A binder for this site faces a mixed chemical problem. The target, the GIY-YIG domain of UvrABC system protein C from Petrotoga mobilis, presents helices, strands and loops where aromatic and aliphatic side chains lie among charged ones. A partner must cover the greasy parts without stranding polar groups away from water. The binder here is a nanobody, and every structure and binding effect below is a computed estimate, untested by experiment.

The target sequence: KKPGVYIFKNNKGDPIYIGKAKNLKNRVSSYFNKKNYIGNEKTYEMLEKATNLDYIITSNENQAFILEANLIYIHKPKYNI

The starting nanobody: EVQLQASGGGLVQPGGSLRLSCAASGIISRLKFVSWYRQAPGKQREVVATISSGGLAIYQDSVEGRFTISRDMAKNTVYLQMNSLKPEDTAVYFCNAEVSRRLGEEYWGQGTQVTVSS

Predicted complex (target, then binder):
Amino acid sequence: KKPGVYIFKNNKGDPIYIGKAKNLKNRVSSYFNKKNYIGNEKTYEMLEKATNLDYIITSNENQAFILEANLIYIHKPKYNI
Amino acid sequence: EVQLQASGGGLVQPGGSLRLSCAASGIISRLKFVSWYRQAPGKQREVVATISSGGLAIYQDSVEGRFTISRDMAKNTVYLQMNSLKPEDTAVYFCNAEVSRRLGEEYWGQGTQVTVSS
């Protein structure tokens, strides 16, 4: 179980969605369970556009929270609003 | 209509390899996601790997590093290369293709049996 931040990127390498998780593997795999986002067009569109997924493992959930916030501020990813 | 034909299953010893194919027919330029699922006897069907139209591949934990999903756009075919097979990989494998999740439009292929046993 590894907490951290995951970053979906487009084919140019730009971050298009950034999220955090207590367990990175569980969170990312849930995106491919249809029941988790039926009717959520923005999540579906993000997943369609993504070509790469990167992880940054953190020591704990609090560090993941801080890192997520900083990266969202820096990159302003399209699908984070 | 899109029709999916899954093939490539078989009997293999532990540690062996198989390559599954999911060939699509019909109008397929709009396929957004293609996934491989598997269902072992007495278990629920579970997603094993998914590839998006953009090429992003995501795997279930138990197969990551051993399985590779890929697609050949010219042949309208998605592959699942399965290496280092284990008895717990034994299942019927199904391919699934999604055109629009908003409208719930998806298609399933026939299953192909993979058996890992000595």

Numbering runs sequentially along each chain, rather than by an antibody scheme. At the start, the binder's CDR1 lies against the target's Tyr44, Leu47 and Glu48, CDR2 covers a patch including Phe8, Val28 and Phe32, and CDR3 reaches Lys34 and Tyr37. Each round swaps residues in the best design so far and is judged against it.

Is the Ser52Asn variant a weaker or stronger partner for the target? Stronger, the prediction says. This CDR2 serine only grazes the target's Leu47, Glu48 and Ala50, whereas asparagine hydrogen-bonds to the backbone of Leu47 and Ala50. Helix ends often leave backbone groups available, and the longer amide probably reaches them better. The swap is kept.

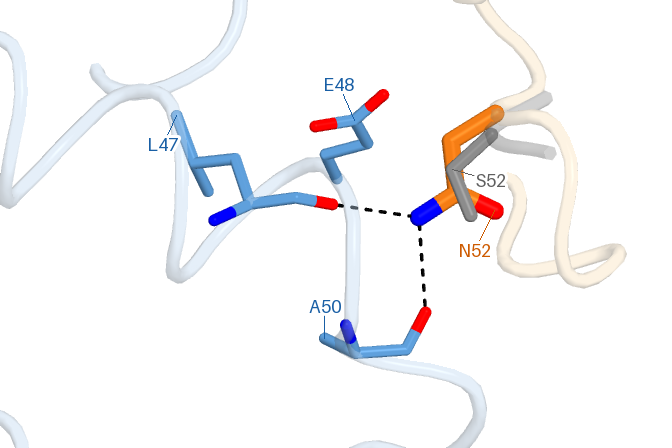
Ser52Asn beside the target's Leu47, Glu48 and Ala50, with the old side chain gray, the new one orange and target residues blue. Throughout, dashed lines are the polar contacts of just the one model drawn; the discussion ignores those that don't recur across predictions.

Would Gly54Arg, also in CDR2, tighten or loosen the modeled grip? Tighten it. Glycine merely brushes the target's Thr51, while arginine lies along Lys49 and Thr51 and hydrogen-bonds to the backbone of Glu48. Its long stem and hydrogen-donating tip seem well suited to this helix end, and it stays.

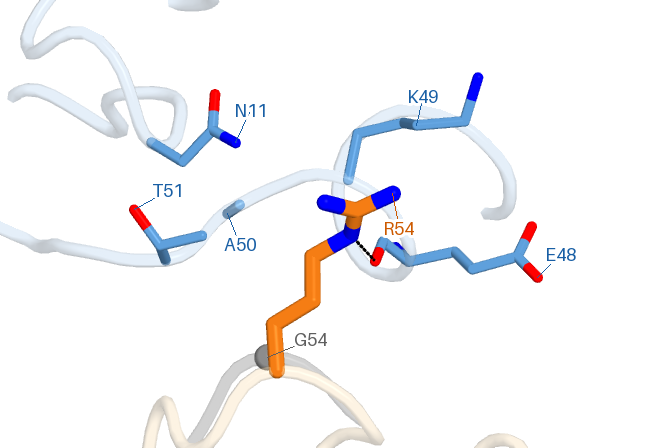
Gly54Arg with the target's Glu48, Lys49 and Thr51.

Is binding preserved in the Ile58Met variant? Yes, it is predicted to be essentially unchanged. This CDR2 isoleucine rests on the target's Val28, Ser29 and Phe32. Methionine retains only Phe32, and the binder's Glu64 loses its salt bridge to the target's Lys25. The contacts do not explain why these losses cost so little. Isoleucine remains.

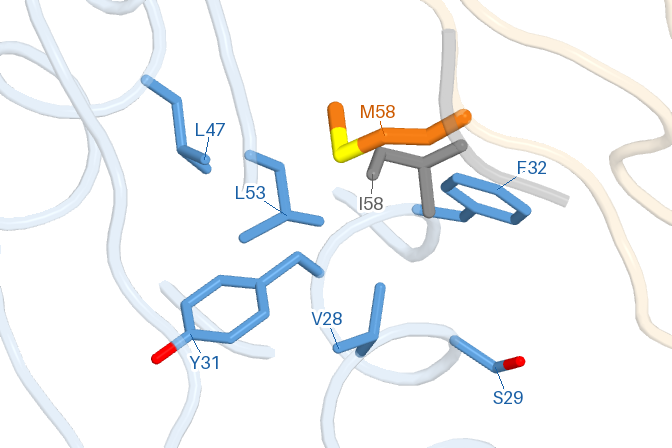
Ile58Met with the target's Val28, Ser29 and Phe32.

What verdict describes the predicted effect of Arg54Tyr on binding? Decline. Tyrosine still lies against the target's Lys49 and Thr51, but the hydrogen bond to the Glu48 backbone disappears. Covering that surface is apparently only part of arginine's contribution, so arginine is retained.

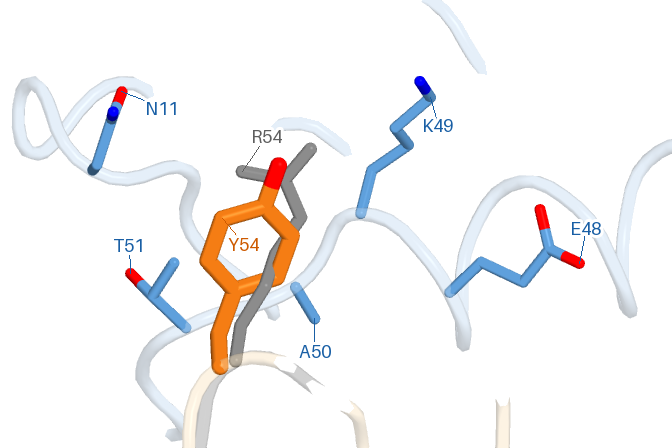
Arg54Tyr with the target's Glu48, Lys49 and Thr51.

If you were choosing a variant to order, should you expect Asn52Arg to bind better or worse? Far worse, by the prediction. No reliable bound arrangement emerges, so there are no new contacts to read. A long, charged side chain may fit poorly where the compact amide meets the target's Leu47 and Ala50 backbone. Asparagine stays.

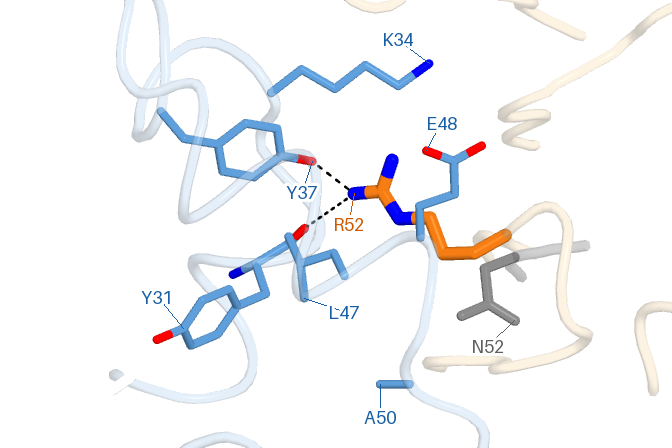
Asn52Arg with the target's Leu47, Glu48 and Ala50.

True or false: Glu98Met, in CDR3, weakens predicted binding? False; it barely shifts. Glutamate now leans on the target's Tyr44, while methionine touches Lys34, Tyr37 and Ile38 instead. The binder's Arg102 also loses a salt bridge to the target's Glu41, so gains and losses may cancel. The swap is not adopted.

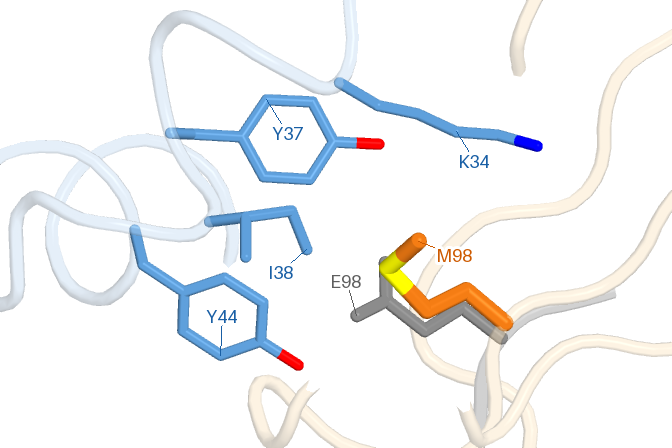
Glu98Met with the target's Lys34, Tyr37, Ile38 and Tyr44.

Do Ile58Met, Glu98Lys and Arg102Ser together make a weaker or stronger partner? Much weaker, the modeling suggests. The old residues touch the target's Val28, Ser29 and Phe32, rest on its Tyr44, and pair with its Glu41, respectively. The variant has no trustworthy placement. Methionine alone was neutral, which points toward the CDR3 changes or the combination, without singling out a swap. The trio is set aside.

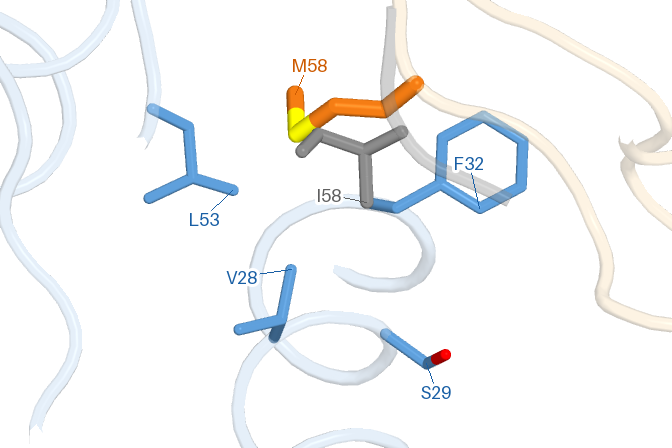
Ile58Met with the target's Val28, Ser29 and Phe32.

Would Leu56Gln tighten or loosen the predicted grip? Loosen it greatly. This CDR2 leucine nestles against the target's Phe8, Ala50, Thr51 and Asn52, and with glutamine the model finds no convincing complex. Burying an amide beside an aromatic ring probably costs hydrogen bonds to water without replacing them. Leucine is kept.

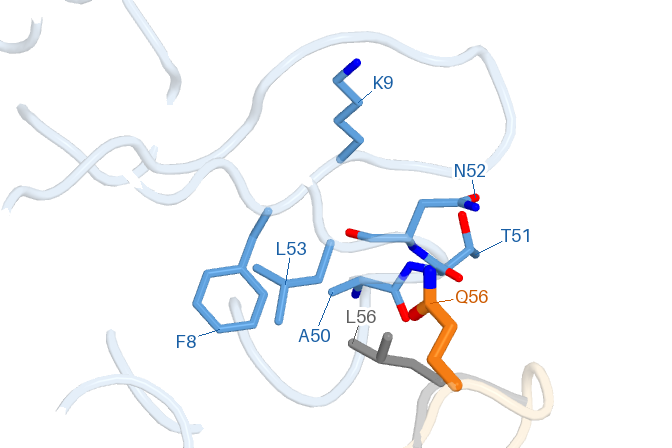
Leu56Gln, overlaid on the earlier design's pose, with the target's Phe8, Ala50, Thr51 and Asn52.

Is binding preserved with Thr50Ile, Asn52Tyr and Arg101Asp? No, it is predicted to fall. In CDR2, isoleucine keeps threonine's contact with the target's Phe32, while tyrosine trades the bonds to the Leu47 and Ala50 backbone for one to the Tyr31 backbone. In CDR3, aspartate gives up arginine's hold on the target's Tyr44. The binder's Arg54 loses its backbone bond too. Disruption at the helix end is a plausible cause, though the swaps cannot be separated, and none is retained.

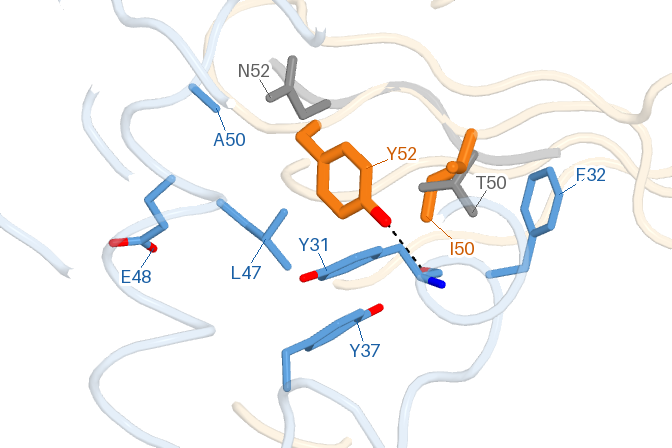
Asn52Tyr and Thr50Ile with the target's Tyr31, Phe32, Leu47 and Ala50.

What is the computed effect of Thr50Val, Ala57Thr and Glu98Lys on binding? Improvement. Valine stays on the target's Phe32, replacing threonine's hydroxyl with a methyl that may suit the ring better. CDR2 position 57 has no lasting contact either way, and lysine leaves the target's Tyr44 to skim its Tyr37. In the binder's framework, Val47 gains contact with the target's Ser29 and Phe32, and the binder's own Tyr37 hydrogen-bonds to that phenylalanine's backbone. This may outweigh the lost salt bridge to the target's Glu41. All three swaps go forward, with the credit undivided.

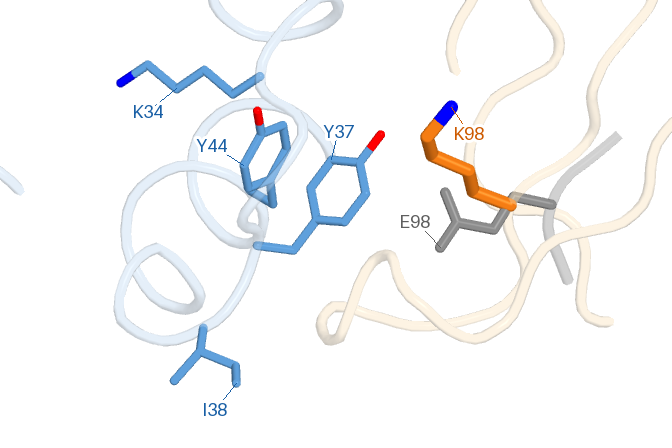
Glu98Lys with the target's Lys34, Tyr37, Ile38 and Tyr44.

Before ordering a variant with Asn52Asp, Arg54Tyr and Gly104Asp, would you expect better or worse binding? The prediction is far worse, with no dependable complex. The swaps remove both side chains bonded to the target's backbone at Leu47, Glu48 and Ala50, and put a charge where a CDR3 glycine grazes the target's Tyr37. Aspartate resembles asparagine in shape but cannot normally donate a side-chain hydrogen bond, which may add to the harm seen with Arg54Tyr alone. The set is dropped.

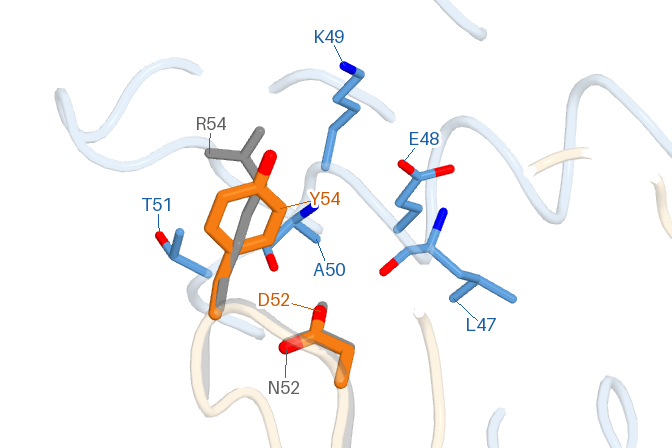
Arg54Tyr and Asn52Asp, overlaid on the earlier design's pose, with the target's residues Leu47 through Thr51.

True or false: Ser53Tyr, Ile58Trp and Gly104Ala weaken binding in the model? True. In CDR2, tyrosine presses on the target's Glu48, which serine only skimmed, and tryptophan keeps Val28 while exchanging Ser29 and Phe32 for Phe8 and Leu47. Alanine, like glycine, hardly reaches the target's Tyr37. The binder's Arg54 again loses its backbone bond, so the bulky rings may be nudging the loop out of place. These swaps are left behind.

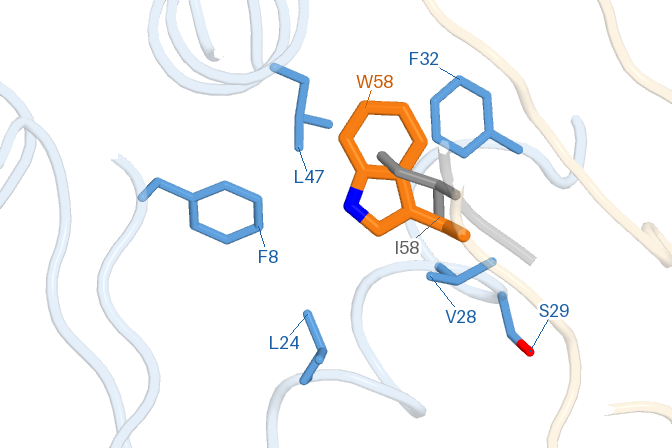
Ile58Trp with the target's Phe8, Val28, Ser29, Phe32 and Leu47.

Do Ile58Met, Arg102Ser and Gly104Thr give a weaker or stronger partner? Stronger, according to the model. Methionine keeps the target's Val28 and moves from Ser29 and Phe32 to Phe8, Arg27 and Tyr31. Serine relinquishes arginine's contact with the target's Glu41, while threonine reaches Ile38. The binder's Val47 and Val50 also settle onto the target's Val28, and the binder's Asn52 adds a bond to the Glu48 backbone. A snugger overall fit seems likely, and all three are kept. The design now contains the whole Ile58Met, Glu98Lys and Arg102Ser trio that fared so badly earlier, so its effect evidently depends on the surrounding residues.

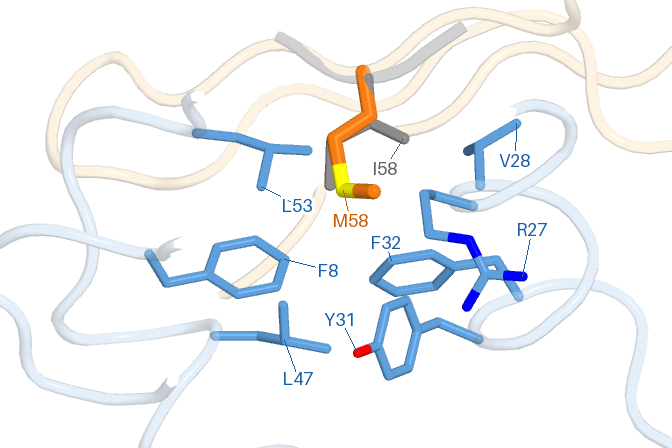
Ile58Met with the target's Phe8, Arg27, Val28 and Tyr31.

Would Gly55Asp, Leu56Ala and Tyr59Arg tighten or loosen the computed grip? Loosen it sharply, leaving no credible bound structure. These CDR2 swaps put charges at positions that only brush the target's Thr51 and Val28, and shorten the leucine that covers its Phe8. The lost hydrophobic bulk is a reasonable suspect, given Leu56Gln, but it is not isolated here. None is adopted.

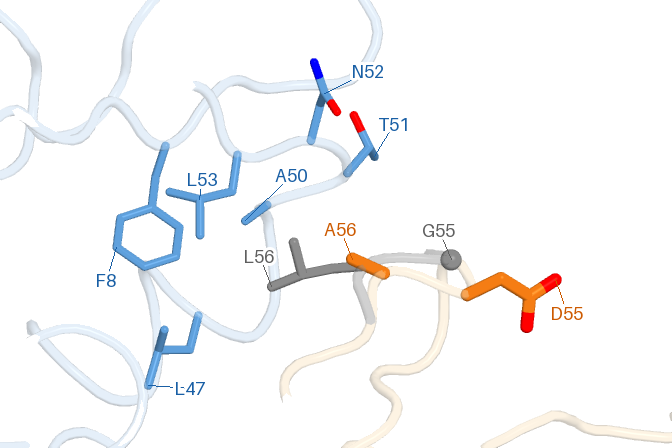
Leu56Ala and Gly55Asp with the target's Phe8, Ala50, Thr51 and Asn52.

Is binding preserved with Arg54Gly? No, it is predicted to drop steeply. Glycine relieves the closeness of arginine's positive charge to the target's Lys49, but forfeits the Glu48 backbone bond and hardly touches Ala50 and Thr51. The nanobody shifts, and its framework loses hydrogen bonds to the target's Phe32 and Asn33. Arginine appears to hold the wider interface in position, and it stays.

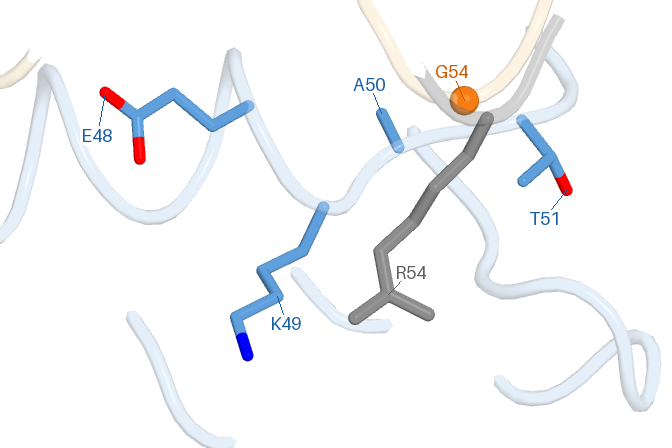
Arg54Gly with the target's Glu48, Lys49, Ala50 and Thr51.

Which word sums up the predicted effect of Phe33Leu, Asn52Glu and Lys98Glu on binding? Collapse. The CDR1 phenylalanine lies against the target's Phe32, Leu47 and Glu48, the asparagine bonds to the helix-end backbone, and the lysine rests on the target's Tyr37. The variant cannot be placed with confidence. Losing the amide again is a likely contributor, though the smaller leucine and the charge reversal could matter too. The set is not kept.

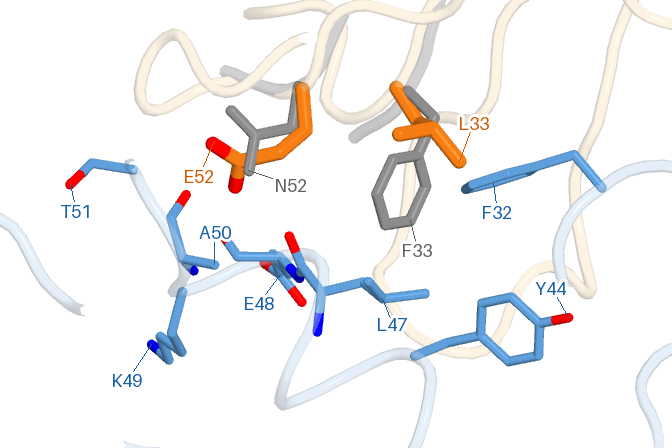
Phe33Leu and Asn52Glu, overlaid on the earlier design's pose, with the target's Phe32, Leu47, Glu48 and Ala50.

The best design overall carries Thr50Val, Ser52Asn, Gly54Arg, Ala57Thr, Ile58Met, Glu98Lys, Arg102Ser and Gly104Thr. It is predicted to bind far better than the starting nanobody, through a confidently modeled interface.

Its sequence: EVQLQASGGGLVQPGGSLRLSCAASGIISRLKFVSWYRQAPGKQREVVAVINSRGLTMYQDSVEGRFTISRDMAKNTVYLQMNSLKPEDTAVYFCNAKVSRSLTEEYWGQGTQVTVSS

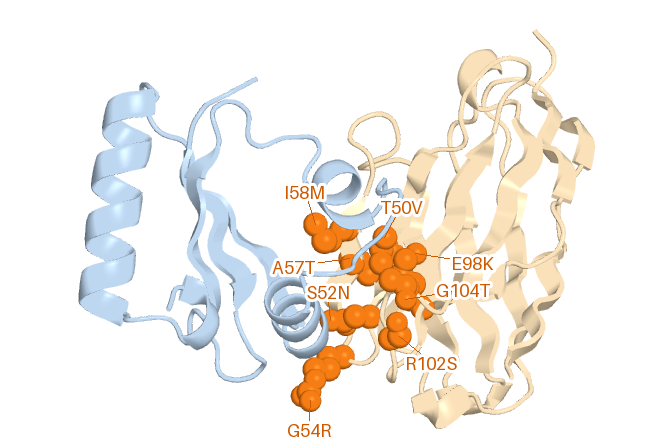
The whole final complex, with the target pale blue, the binder pale orange and side chains that differ from the start as orange spheres.

The predictions favor a binder that combines backbone hydrogen bonds with hydrophobic cover, chiefly through CDR2. Binder position 52 does best with a compact, neutral amide facing the target's Leu47, Glu48 and Ala50 backbone, and position 54 with an arginine that reaches the Glu48 backbone. Position 56 favors leucine against the target's Phe8. Around the target's Val28 and Phe32, the binder's Val47, Val50, Met58 and Phe33 supply nonpolar contact, though their individual benefits are not established. CDR3 seems more adaptable, and its salt bridge to the target's Glu41 is dispensable in some combinations. The predictions argue against charged or bulky residues at binder position 52, tyrosine or glycine at 54, and a polar or possibly a smaller residue at 56. They also argue against assuming that a swap will behave the same way once its neighbors change.